Client: My target is a putative transposase: MLKAFKYRLYPTKPQVKDLERILELCRQLYNAALQERRDAYKKAKKTISACEQNNYLPEIRAEIPEYNRIHSQVLQDVIKRVDLAFKGFFRRVKARGKAGYHRFKGKGRYDSFTFPQAGTTGAKLQKDGKRVLIYGIGSVKIKLHRPLEGRVKTATIKRKVSIGTSSLSVRWNPSLCLQARRPSA

The starting nanobody is: QVQLVESGGGMVQPGGSLRLSCAASGFSYILYYMSWVRRAPGKGPEWVSTISQFSRNTDYADSVKGRFTISRDNAKNTLYLQMNSLKPEDTALYYCAKSDYGGGGEYDYWGQGTQVTVSS

Where do they meet?

Consultant: Every structure and binding effect here is predicted, not measured. Numbering runs sequentially along each chain, without an antibody scheme. The site is mostly helical. In the binder's CDR1, I30 and L31 cover target I60 and I64. CDR2 engages target Q35, E36 and Y56, while Y101 in CDR3 rests against target N31, A32, Q35 and F104.

Client: In the first round, does R56L+D59K undermine what the starting design does well?

Consultant: Yes, predicted binding weakens. In CDR2, R56 hydrogen-bonds to target Y56 and lies against it, whereas leucine only grazes it. K59 gains contact with target K43, bringing like charges together. Either substitution could be responsible.

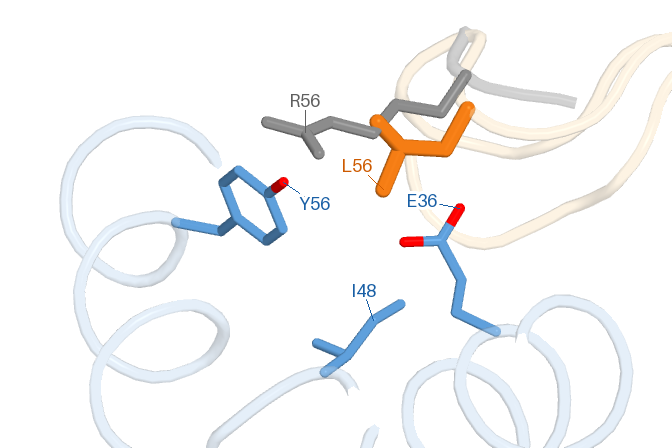
R56L beside target E36, I48 and Y56, with the old binder overlaid on the new pose (old side chain gray, new orange, target blue). Each close-up shows one of several predicted models, with close polar atoms joined by dashes; only those that persist from model to model count as bonds in the text.

Client: Which binds more tightly, L31I or the starting design?

Consultant: The starting design, by a large predicted margin. L31 nestles among target Q28, A32, I60 and I64. Isoleucine branches nearer the backbone and may fit poorly, but the variant has no reliable modelled placement to confirm that.

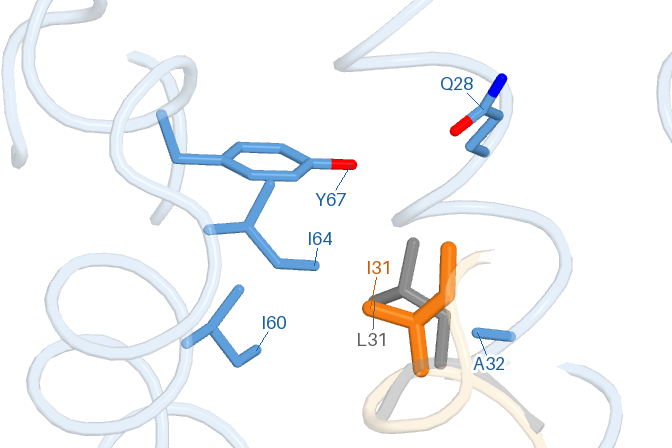
L31I among target Q28, A32, I60 and I64.

Client: What happens to affinity with F54N+N57D?

Consultant: Predicted affinity falls. N54 hydrogen-bonds to target E36 but loses phenylalanine's hydrophobic contact with target I60. D57 forms a salt bridge with target K43, yet approaches the target's similarly charged D39. Both changes carry plausible costs.

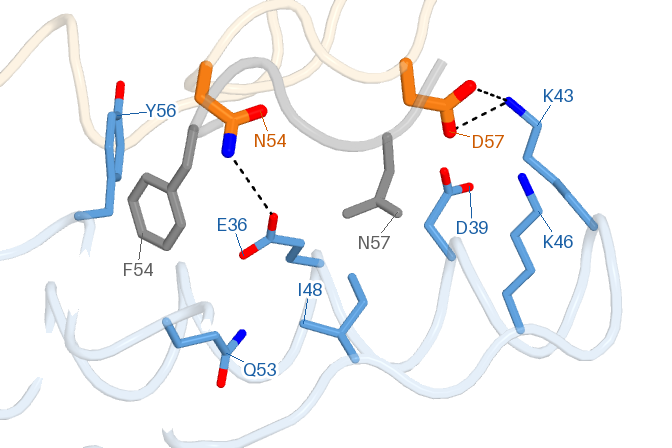
F54N+N57D near target E36, D39, K43 and Y56.

Client: Does N57T undermine the starting design?

Consultant: No, it is predicted to keep pace. Asparagine only brushes target K46 and I48, and threonine makes no lasting contact, so little seems at stake. The starting design stays.

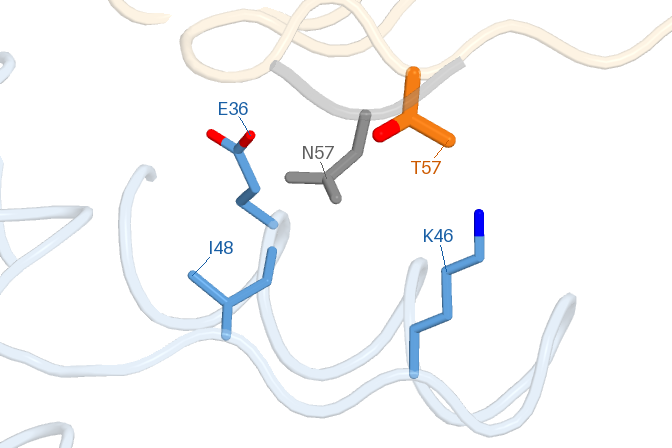
N57T with target E36, K46 and I48.

Client: Which binds more tightly, Q53G or the starting design?

Consultant: Q53G, by a large predicted margin, making it the best design so far. This CDR2 glutamine hydrogen-bonds to target Q35 and the backbone of target A32. Glycine instead bonds through its own backbone to target E36. Removing the side chain probably lets the loop settle against the helix.

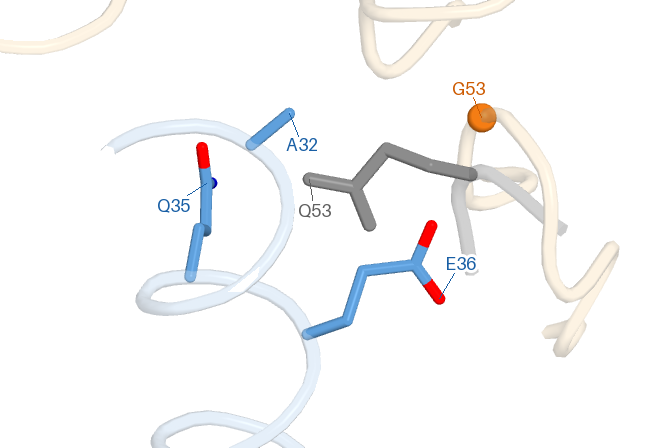
Q53G beside target A32, Q35 and E36.

Client: Does adding L31Y+F54L undermine that design?

Consultant: Yes, severely, in the prediction. Y31 adds contact with target L29 and a hydrogen bond to target Y67, while L54 loses target A33. Binder S28 also leaves target I64, and binder D59 loses its salt bridge to target K43. Tyrosine's bulk may displace the binder, though this round cannot separate the substitutions.

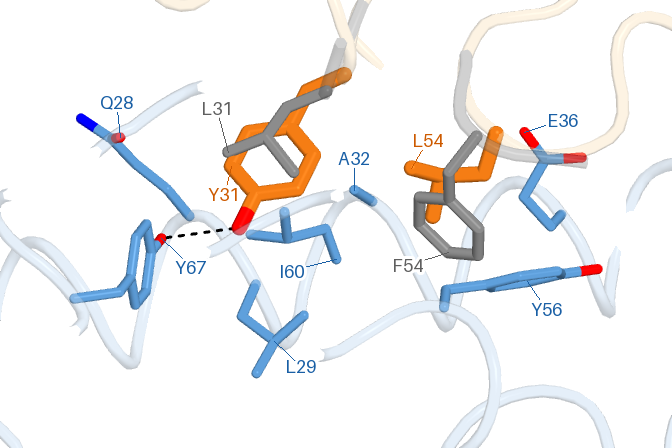
L31Y+F54L among target L29, A32, Y56, I60 and Y67.

Client: What happens to affinity with Y29F+G53Q?

Consultant: Computed affinity falls sharply. Neither residue at binder position 29 holds a target contact. Restoring glutamine trades the backbone bond to target E36 for its earlier bonds, and links to target D39 and E59 disappear, making G53Q the likelier cause.

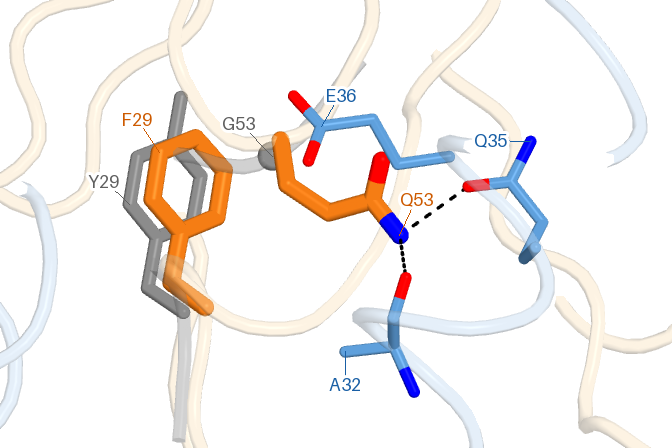
Y29F+G53Q with target A32, Q35 and E36.

Client: Does R56G undermine the best design so far?

Consultant: Yes, predicted binding is far weaker. Arginine's salt bridge to target E59 goes, as do the bonds from binder S52, G53 and F54 to target E36. Despite some new packing elsewhere, another glycine may leave CDR2 too loose.

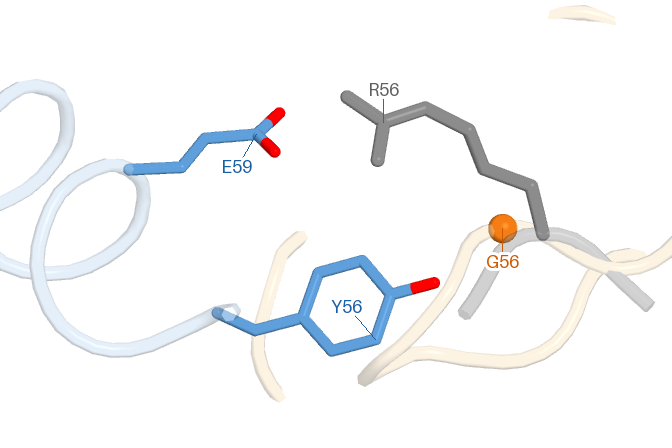
R56G near target Y56 and E59.

Client: Which binds more tightly, Y33A+D100K or the best design so far?

Consultant: The variant is predicted to, so both substitutions carry forward. Alanine gives up the CDR1 tyrosine's contacts with target Q35, E36 and D39, and position 100 in CDR3 has no stable contact before or after. The contacts do not explain the gain.

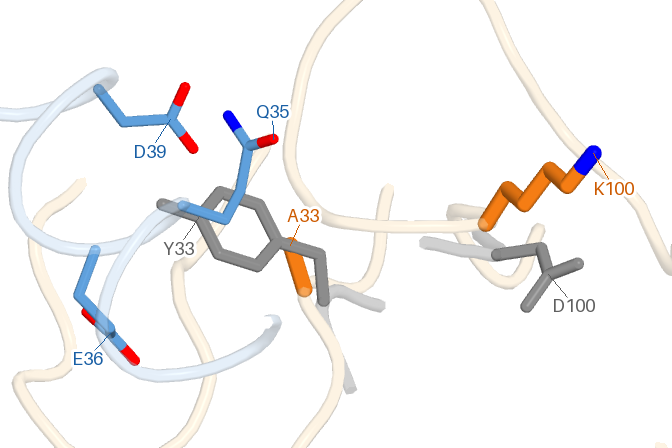
Y33A+D100K with target Q35, E36 and D39.

Client: What happens to affinity on adding S55V+Y101Q?

Consultant: Predicted affinity rises greatly, giving a new best design so far. Valine loses serine's side-chain bond to target E36 but keeps the backbone bond and extends its packing to target I48 and Q53. Q101 retains target N31 and F104 and adds a hydrogen bond to target Q35, as does the backbone of binder A33. Both substitutions may contribute.

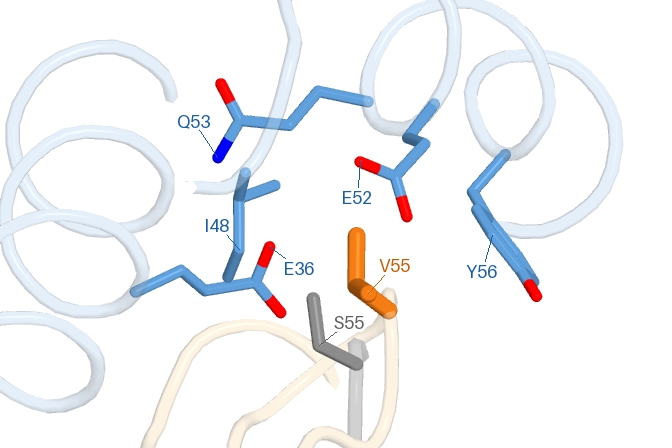
S55V among target E36, I48, Q53 and Y56.

Client: Does S52R+Q101L undermine that design?

Consultant: Yes, modelled binding weakens. R52 exchanges serine's hydrogen bond to target E36 for a salt bridge with target D39. Leucine's side chain cannot hydrogen-bond to target Q35, which also loses its bonds to the backbones of binder A33 and K100. The new bridge apparently cannot compensate.

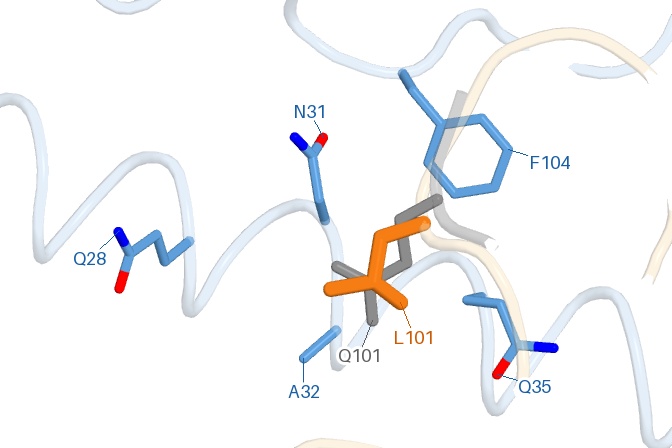
Q101L beside target N31, A32, Q35 and F104.

Client: Which binds more tightly, N57Y+Q101I or the best design so far?

Consultant: The best design so far is predicted to. Y57 replaces a hydrogen bond to target K46 with packing against target A40, A44 and K46. I101 keeps glutamine's neighbors but loses its bond to target Q35. Each sacrifices a polar link, and either could matter.

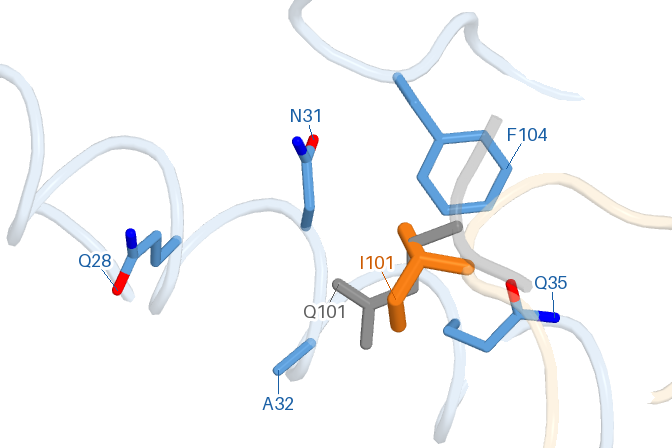
Q101I beside target N31, Q35 and F104.

Client: What happens to affinity with N57Y alone?

Consultant: Predicted affinity falls. Tyrosine makes the same exchange, and backbone bonds vanish from binder T58 to target K46 and from binder A33 and K100 to target Q35. The large ring may nudge the binder out of position.

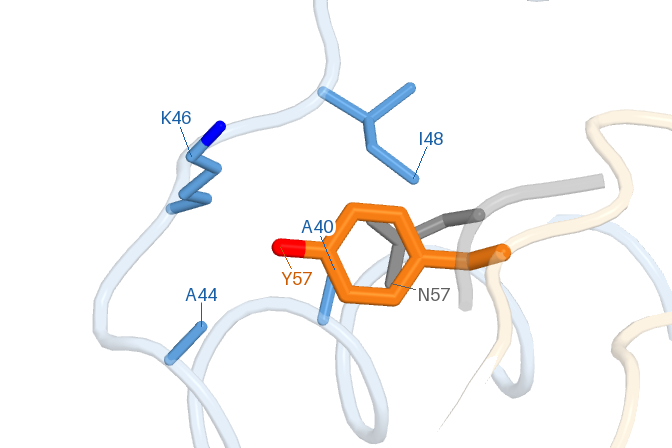
N57Y near target A40, A44 and K46.

Client: Does A33T undermine the best design so far?

Consultant: No, it keeps pace in the prediction. Threonine preserves alanine's contacts with target Q35 and adds a hydrogen bond to target D39, while binder S28 loses target I64. With no clear gain, alanine stays.

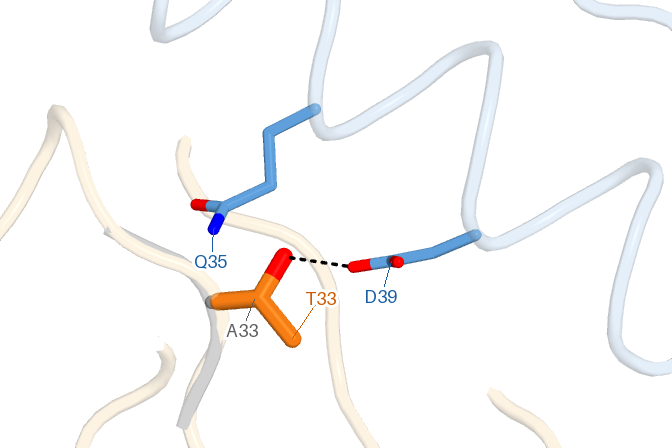
A33T beside target Q35 and D39.

Client: Which binds more tightly, A33Y+Q101Y or the best design so far?

Consultant: The best design so far, by a wide computed margin. Y33 bonds to target D39 and the backbone of target Q35, while Y101 reaches target R27 but abandons Q35. CDR2 also loses packing against target E36 and Q53. Together, the rings may prevent close seating.

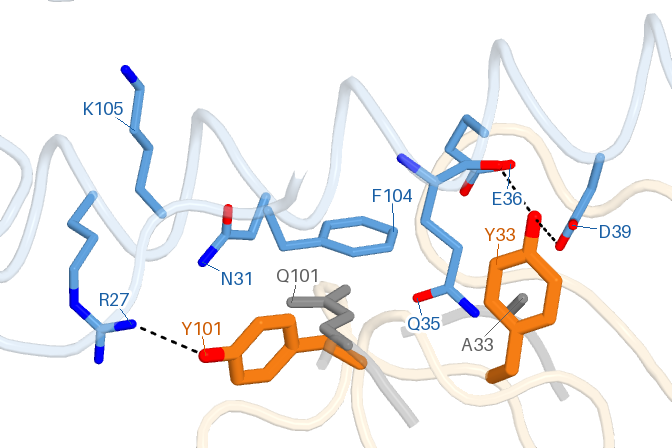
A33Y+Q101Y among target R27, Q35, D39 and F104.

Client: What happens to affinity with G53Q+V55G?

Consultant: It is expected to fall steeply. Both positions lose their backbone bonds to target E36, valine's packing disappears, and binder S52 releases E36 too. Binder R56 finds target E52 and Y56, suggesting a rearranged loop.

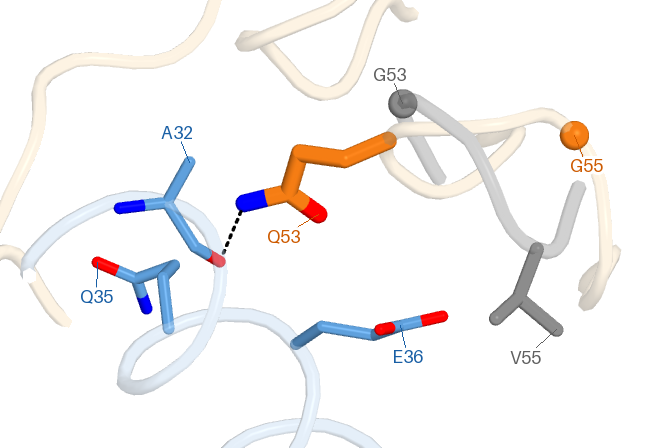
G53Q+V55G near target A32, Q35 and E36, with the old binder overlaid on the new pose.

Client: Does F54L+K100R undermine the best design so far?

Consultant: No, predicted binding holds level, and the pair is not adopted. Leucine loses target A32, Q53 and Y56 but retains target A33, E36 and I60. Arginine bonds to target Q35 through its backbone, just as lysine does. This tolerance points toward L31Y as the main liability in L31Y+F54L, although the backgrounds differ.

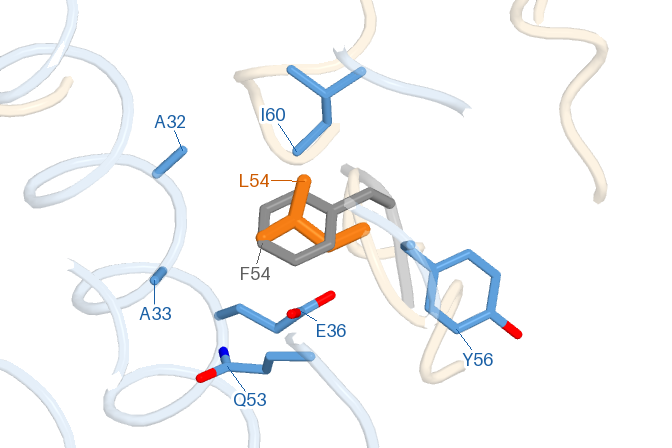
F54L among target A33, E36, Y56 and I60.

Client: Which binds more tightly, I30Y or the best design so far?

Consultant: The best design so far has the better predicted affinity. I30 touches target E59, I60, E63 and I64, whereas tyrosine keeps only the last two, and binder S28 loses target I64. The compact aliphatic side chain seems to suit this patch better.

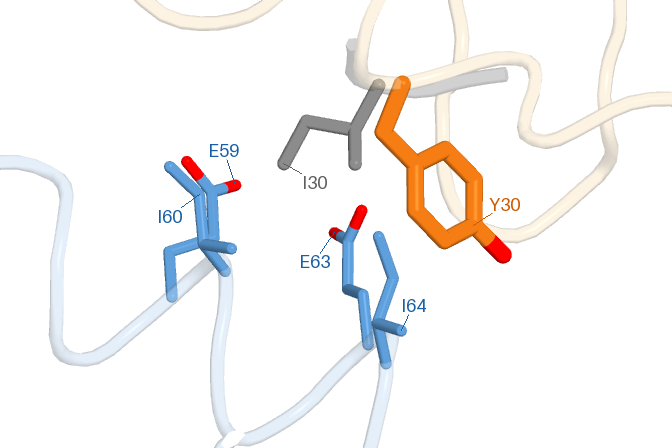
I30Y beside target E59, I60, E63 and I64.

Client: Which design is best overall?

Consultant: The one carrying Y33A+Q53G+S55V+D100K+Y101Q, with a confidently modelled interface and far stronger predicted binding than the start: QVQLVESGGGMVQPGGSLRLSCAASGFSYILYAMSWVRRAPGKGPEWVSTISGFVRNTDYADSVKGRFTISRDNAKNTLYLQMNSLKPEDTALYYCAKSKQGGGGEYDYWGQGTQVTVSS

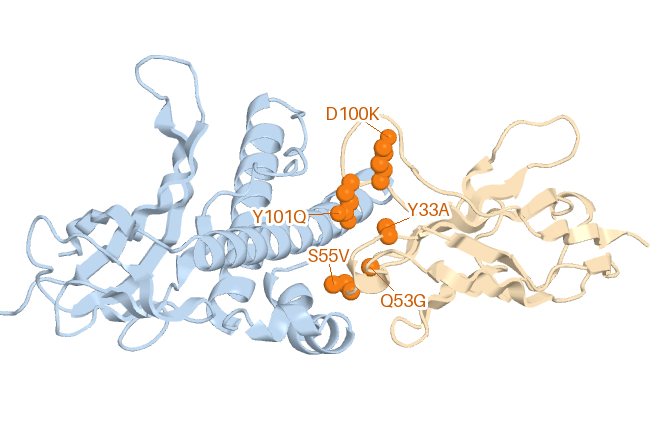
The final complex, with the target pale blue, the binder pale orange and side chains differing from the start as orange spheres.

Client: What does this target want from a binder?

Consultant: The predictions favor a CDR2 that surrounds target E36 with hydrogen bonds, from S52 and the backbone of positions 53 to 55. Glycine at binder position 53 is the clearest single gain. Beside it they favor hydrophobic side chains, phenylalanine or perhaps leucine at 54 and valine at 55, followed by R56 pairing with target E59 and a small, neutral polar residue at 57.

In CDR1, they favor I30 and L31 on the hydrophobic patch around target I60 and I64, and alanine or threonine at 33. Target Q35 is best served by binder Q101 and the backbones of binder residues 33 and 100, though the gains at 33, 55, 100 and 101 all come from paired substitutions.

They disfavor glutamine at binder position 53, isoleucine at 31, losing R56, and tyrosine at 30 or 57, and probably at 31, 33 and 101 too. Extra contacts from a larger side chain tend not to improve predicted binding when they disturb the hydrogen bonds around target Q35 and E36.